Mutating a minibinder against a Pseudomonas DUF6916 protein

The target is a DUF6916 domain-containing protein from Pseudomonas, with the sequence: MSAVDEFPMPSRAQLMAADPAGFKLQVGPGEHIAVELVDLRDGLGMSDEYECFAAIFALPQGVRLPQAVFRLTASDACQWLVLMTPMMPLRDGRHALQMVIHALRTAHP

The starting binder has 81 residues: MKLLKVPKNSEDYIALVLKTGNILVSVNLKVTKEELEEVLEEIKELQESDPELFRYFIEAEIYEDEDGVTYVNIHYPIKRR

Here is the predicted structure of the unmutated complex.
Amino acid sequence: MSAVDEFPMPSRAQLMAADPAGFKLQVGPGEHIAVELVDLRDGLGMSDEYECFAAIFALPQGVRLPQAVFRLTASDACQWLVLMTPMMPLRDGRHALQMVIHALRTAHP
Amino acid sequence: MKLLKVPKNSEDYIALVLKTGNILVSVNLKVTKEELEEVLEEIKELQESDPELFRYFIEAEIYEDEDGVTYVNIHYPIKRR
Repeated sequence: MSAVDEFPMPSRAQLMAADPAGFKLQVGPGEHIAVELVDLRDGLGMSDEYECFAAIFALPQGVRLPQAVFRLTASDACQWLVLMTPMMPLRDGRHALQMVIHALRTAHP
Repeated sequence: MKLLKVPKNSEDYIALVLKTGNILVSVNLKVTKEELEEVLEEIKELQESDPELFRYFIEAEIYEDEDGVTYVNIHYPIKRR
């Protein structure tokens, strides 16, 4: 259980390795909403050293959230501070947030 | 409604992005049809200001919610000078 002094961006690999149904967003002090990772869309990086992708998280049915910085927690307890924006609702009627990342590829020891 | 109207509070988002290594800022804007035209023109102006960076790394998504309200998502790199 390590605290990191900085909150790096999640890598694509970290998101793929986690349980897609095991994510949650902190929306207030002691207040969390479960979210499901439903899509990862690759984009064009500035160079081979960068990865660019959008991660799309479904909110529970009937839940809407505005753009904000959220604390995202994965099933393995990894946490990140990430900016997420609302997007077009999913075809099953759930609202969704997306997190778009363009960052240096991370090598974790 | 302008890209430069992207909330001034987004300076805090920019600081977070720089601290965490992400180089993109994302903005979700609620727009009228007139404001949408202004936003798209501002995106074009931004793309022209640094074509190597912004042409290839600005994405905009336009959608309507179930109440007919129009939104634009804009994802663009932070340019440092």

All structures and outcomes below come from computation, not from measurement.

1. Mutant I23N/S26T shows greatly diminished predicted binding. In the starting binder, loop residue I23 rests against target M46 and H102 and pairs its backbone with H102, while S26, in the first strand, makes a backbone hydrogen bond to target Q67. The mutant has no reliable modelled placement, so the contacts cannot explain the loss.

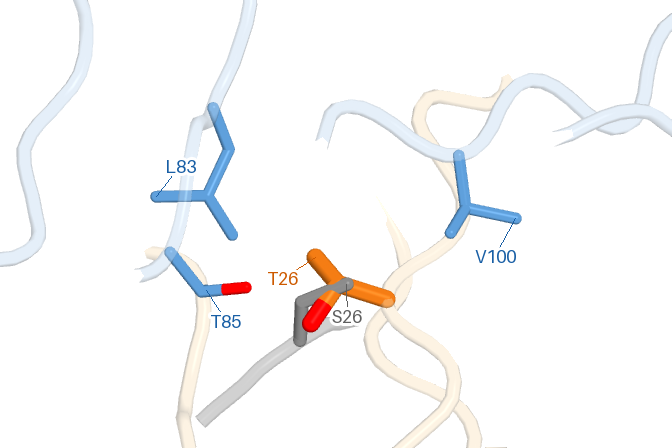
S26T near target L83, T85 and V100, with the old side chain gray, the new one orange and target residues blue. Dashes in these pictures mark polar contacts in a single prediction; the text follows the consensus of the predictions, so the two can differ.

2. With T20N/H75I in place, the target is predicted to be engaged far worse than by the current lead, still the starting binder. Loop residue T20 lies against target F7 and M9, and H75, in the third strand, against target Q98 and V100. Asparagine may suit the nonpolar F7 and M9 poorly, and isoleucine lacks histidine's polar ring, but no dependable complex emerges to test either idea.

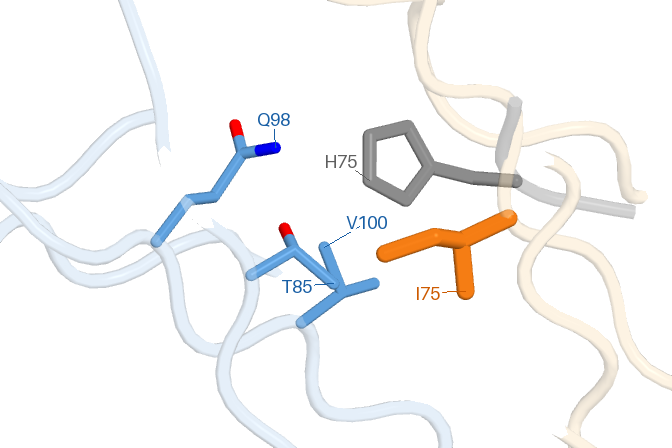
H75I beside target T85, Q98 and V100.

3. Bearing V27N/E61N, the binder is predicted to bind much less strongly. V27, in the first strand, only grazes target Q67 and T85; E61, in the second, hydrogen-bonds to target Q98. The mutant's placement is uncertain. Asparagine favors strands less than valine does and is shorter than glutamate, so either the fold or the bond could suffer.

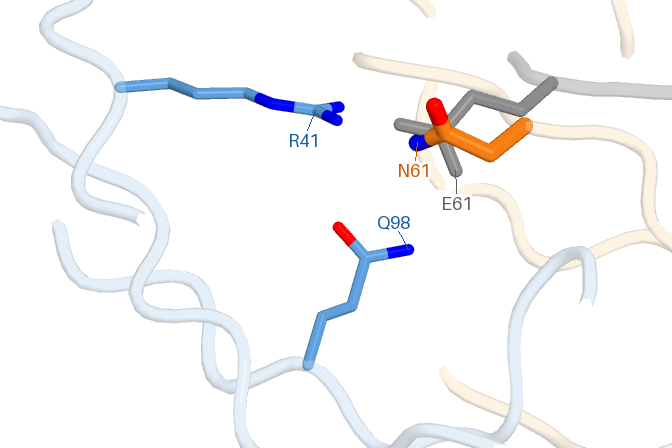
E61N overlaid on the earlier pose, with target R41 and Q98.

4. Taken as a pair, Y63R/E66P appears to disfavor predicted binding strongly. Y63, in the second strand, covers target M87 and M88, and loop residue E66 forms a salt bridge with target R64. No convincing complex is obtained, plausibly because arginine brings charge to two nonpolar methionines and proline cannot make the salt bridge.

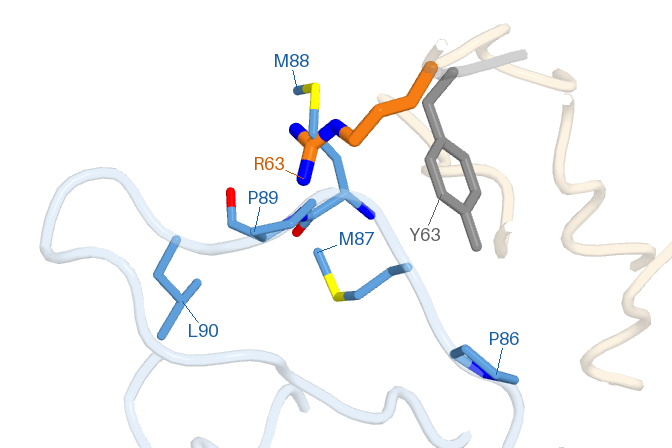
Y63R overlaid on the earlier pose, with target P86, M87, M88, P89 and L90.

5. For predicted binding, E61M/N73L is highly detrimental. E61 hydrogen-bonds to target Q98, and N73, in the third strand, to the backbone of target P86. The mutant cannot be placed with confidence, perhaps because nonpolar replacements leave those polar groups without partners.

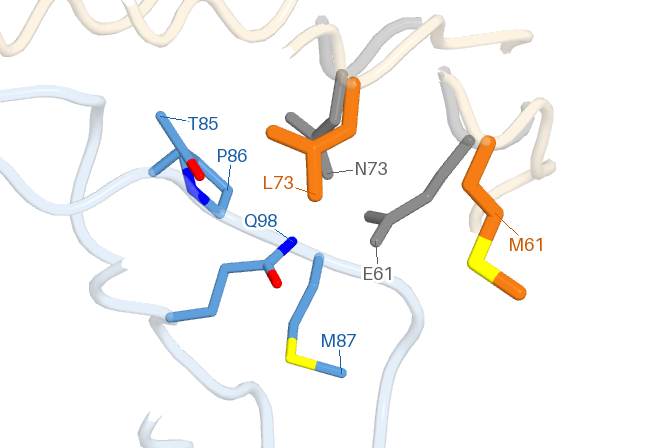
N73L and E61M overlaid on the earlier pose, with target T85, P86, M87 and Q98.

6. It would seem that I23N/L24M/Y63W leaves predicted affinity higher, and this mutant becomes the current lead. N23 keeps isoleucine's contacts and adds a hydrogen bond to the backbone of target H102. M24, in the first strand, sits on target V100 and H102 as leucine did. W63 extends tyrosine's coverage of target M87 and M88 to P86 and P89, as suits a larger ring on a nonpolar surface. Binder N28 also gains contact with target Q67. The added bond and broader packing may both help, and I23N, part of the first mutant, is evidently acceptable in this combination.

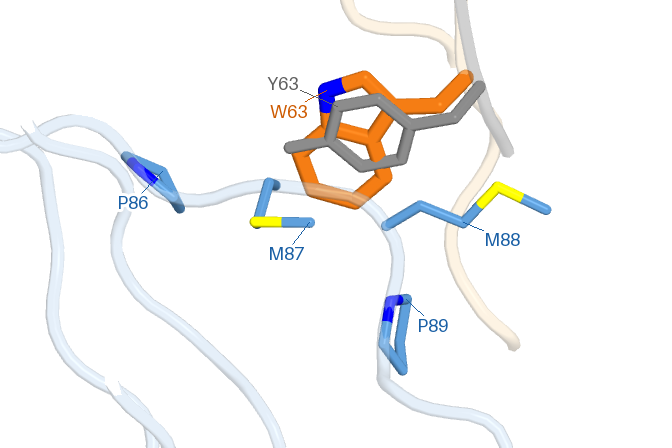
Y63W against target P86, M87, M88 and P89.

7. Mutant K19F/V27L/F57T has sharply diminished predicted binding. K19, in the second helix, makes a backbone hydrogen bond with target F7, V27 is barely in contact, and loop residue F57 lies on target G45, M46 and H102. Threonine would cover less of that surface, but without a trustworthy model the loss cannot be assigned to any one mutation.

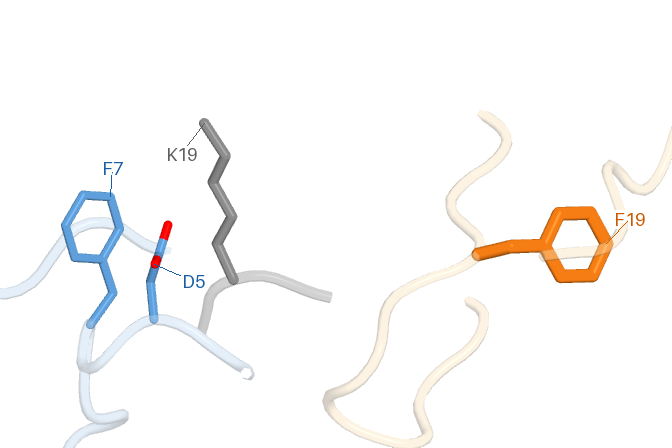
K19F overlaid on the earlier pose, with target D5 and F7.

8. With Y13R/W63F in place, predicted engagement is far worse than for the current lead, and the binder's position is unresolved. Y13, in the second helix, leans on target Q67 and L83, while W63 spans target P86 to P89. Arginine puts charge beside a leucine, and phenylalanine offers less surface than tryptophan; either could contribute.

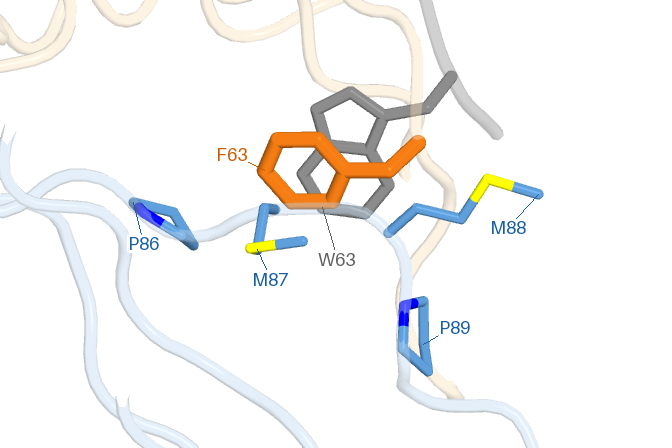
W63F overlaid on the earlier pose, with target P86, M87, M88 and P89.

9. Bearing L16F/S26T, the binder is predicted to bind more strongly and takes over as the current lead. In the second helix, L16 touches target V69, whereas F16 also reaches target F7, L81 and V82, apparently filling more of a hydrophobic patch. S26 has only glancing contacts in the preceding lead; T26 makes a backbone hydrogen bond to target Q67 and rests on T85. Binder Y13 gains target A68, although N28 loses its bond to Q67 and its contact with P86, and W63 loses P89. Both mutations of the first mutant are now present, showing that their effect depends on the surrounding sequence.

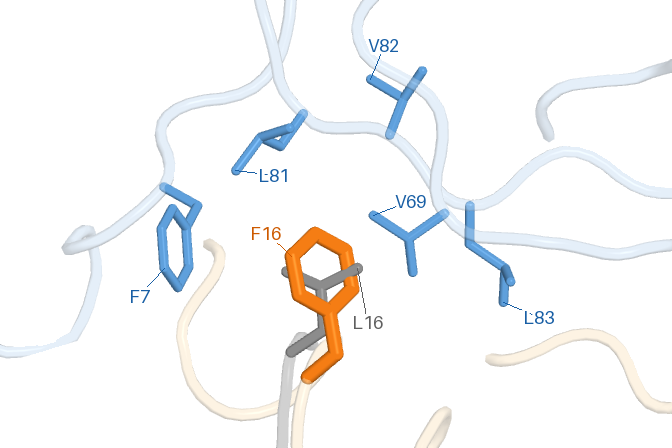
L16F among target F7, V69, L81, V82 and L83.

10. Taken together, L18A/K19V/D67Y/H75Q appears to disfavor predicted binding severely. Binder L18 has no lasting target contact, loop residue D67 just brushes target R64, and H75 now only skims Q98 and V100. K19 is more involved, touching target F7 and bonding through its backbone to E6 and F7. Valine, a poor helix former, might disturb that arrangement, but no reliable complex confirms this.

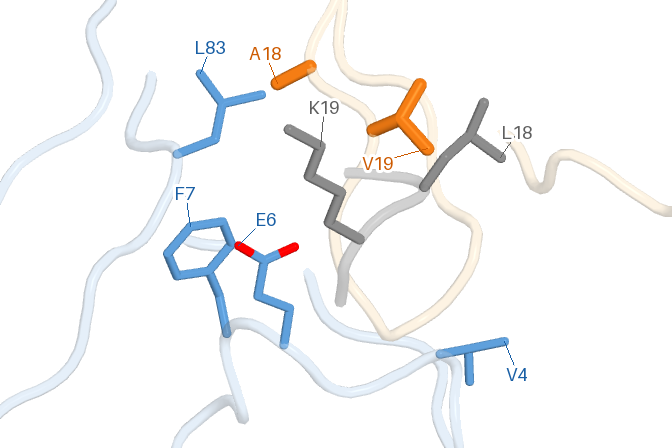
K19V and L18A overlaid on the earlier pose, with target V4, E6, F7 and L83.

11. For predicted binding, N28Q/F57Y is strongly detrimental. In the current lead, binder N28 touches target T85, and F57 touches target H102. The mutations add only a methylene and a hydroxyl, yet the complex becomes uncertain. The contacts offer no explanation.

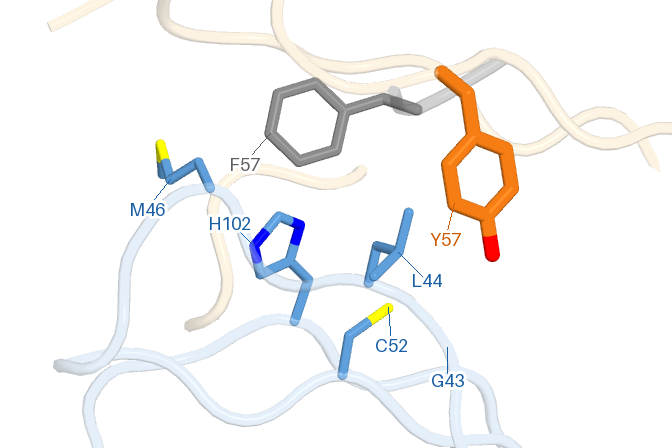
F57Y overlaid on the earlier pose, with target G43, L44, M46, C52 and H102.

12. It would seem that N23Q/N73Q leaves predicted affinity much lower, with no well-defined complex. Both asparagines hydrogen-bond to the target's backbone, N23 at H102 and N73 at P86. Glutamine has the same amide on a longer arm, so it may overshoot a partner that has little freedom to move.

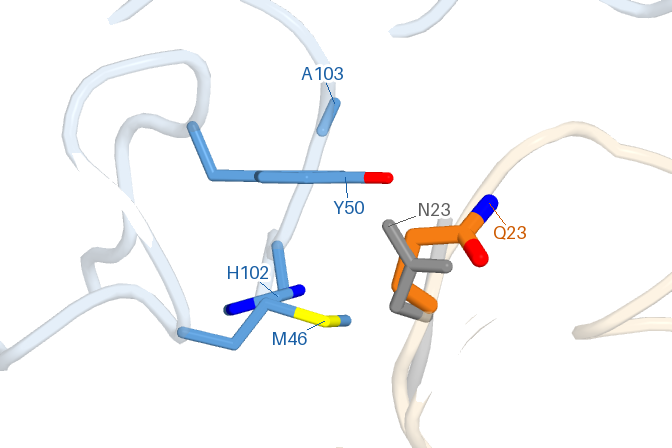
N23Q beside target M46, Y50, H102 and A103.

13. Mutant L18R/N28Q/F57Y/R81Q shows enhanced predicted binding and becomes the current lead. Q28 retains contact with target T85 and adds a hydrogen bond to the backbone of P86, so here a longer amide finds a partner. Y57 gives up target H102 and only grazes L44. Elsewhere, binder I58 gains target F53, W63 regains P89 and N73 bonds to Q98, while F16 loses V82 and K19 loses its backbone bond to F7. Since N28Q/F57Y alone fares badly, the difference lies with L18R, R81Q or both. Neither binder position contacts the target steadily before or after, which suggests an indirect effect.

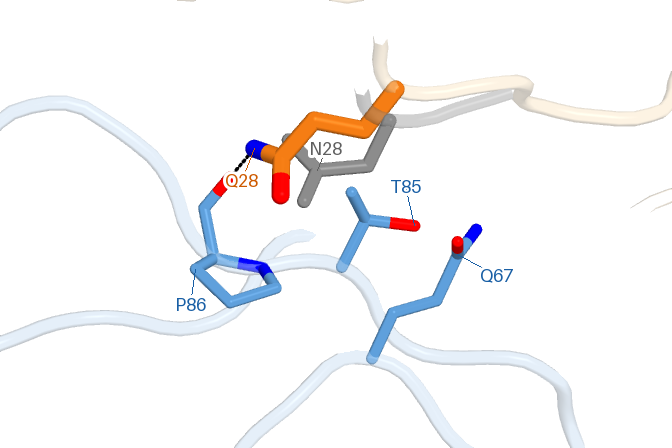
N28Q beside target Q67, T85 and P86.

14. With G21A/N22W/Y57L in place, the target is predicted to be engaged far worse than by the current lead. Binder G21 and Y57 make only slight contacts, but loop residue N22 nestles against target M9 and I101 and hydrogen-bonds to the backbone of V100 and H102. The mutant has no credible placement. Bulky tryptophan is unlikely to reproduce those bonds, and alanine may restrict a loop conformation that glycine allows.

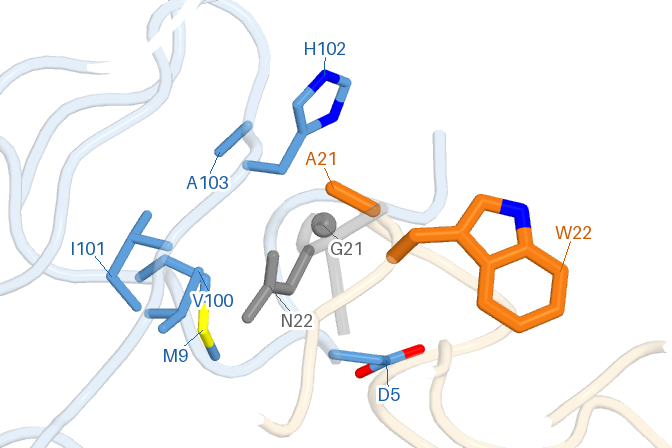
N22W and G21A near target D5, M9, V100, I101, H102 and A103.

15. Bearing V6R/P7M, the binder is predicted to bind more strongly and becomes the current lead. Both positions lie in the binder's first helix, without steady target contact before or after, and the only interface change is that binder F16 loses target F7. The contacts do not explain the gain, though arginine and methionine generally suit a helix better than valine and proline.

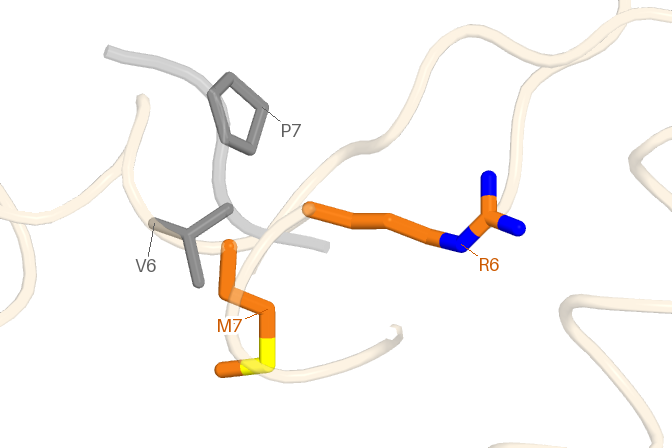
V6R and P7M, with no target residue close enough to be drawn.

16. Taken as a pair, V25T/D67E appears to disfavor predicted binding, and the current lead stands. In the first strand, T25 skims target L83 just as valine does. Binder E67 forms a salt bridge with target R64, where D67 has no stable contact. Binder F16 also regains target F7 and V82, and K19 gains a backbone bond to target E6. These additions do not account for the decline; the hydroxyl of T25 may be unwelcome in nonpolar surroundings.

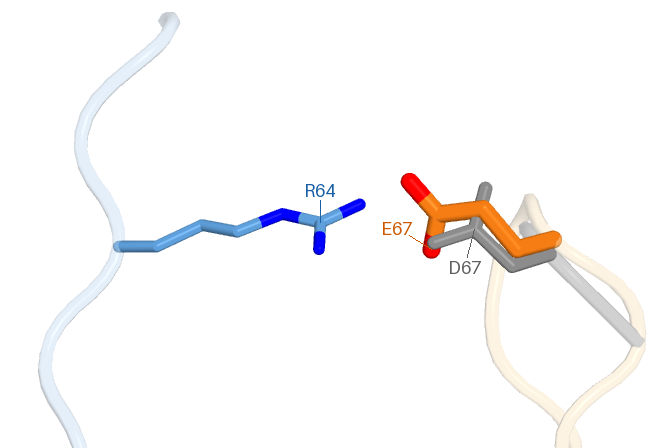
D67E beside target R64.

The best design is mutant 15, which accumulates I23N/L24M/Y63W, L16F/S26T, L18R/N28Q/F57Y/R81Q and V6R/P7M. Its modelled interface is confident, and its predicted binding is far better than the starting binder's.

Its sequence is: MKLLKRMKNSEDYIAFVRKTGNNMVTVQLKVTKEELEEVLEEIKELQESDPELFRYYIEAEIWEDEDGVTYVNIHYPIKRQ

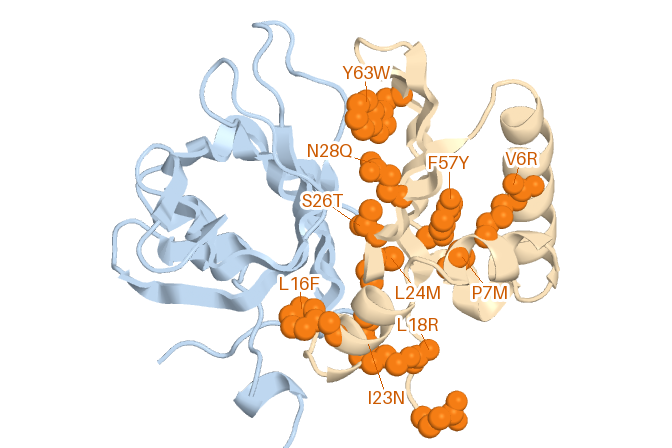
The final complex, with the target pale blue, the binder pale orange and side chains that differ from the start as orange spheres.

For this target, the predictions favor aromatic side chains on the nonpolar patches: binder Y13 and F16 around target V69, L81 and L83, W63 across P86 to P89, and the unmutated Y56 against L44 to M46 and H102. Binder T20 adds packing on target F7 and M9, while M24 and H75 cover V100. The predictions also favor amides of suitable length facing the target's backbone: N22 and N23 at V100 and H102, and Q28 and N73 at P86. Binder T26 supplies a backbone bond to target Q67, and E66 a salt bridge to R64.

The predictions disfavor mutants that put charge at binder position 13 or 63, shrink W63, enlarge N22, lengthen N23 and N73, or strip the polar groups from positions 61 and 73. Because every mutant carries several changes, these preferences belong to combinations. An extra salt bridge does not ensure better predicted binding, and positions away from the interface can matter.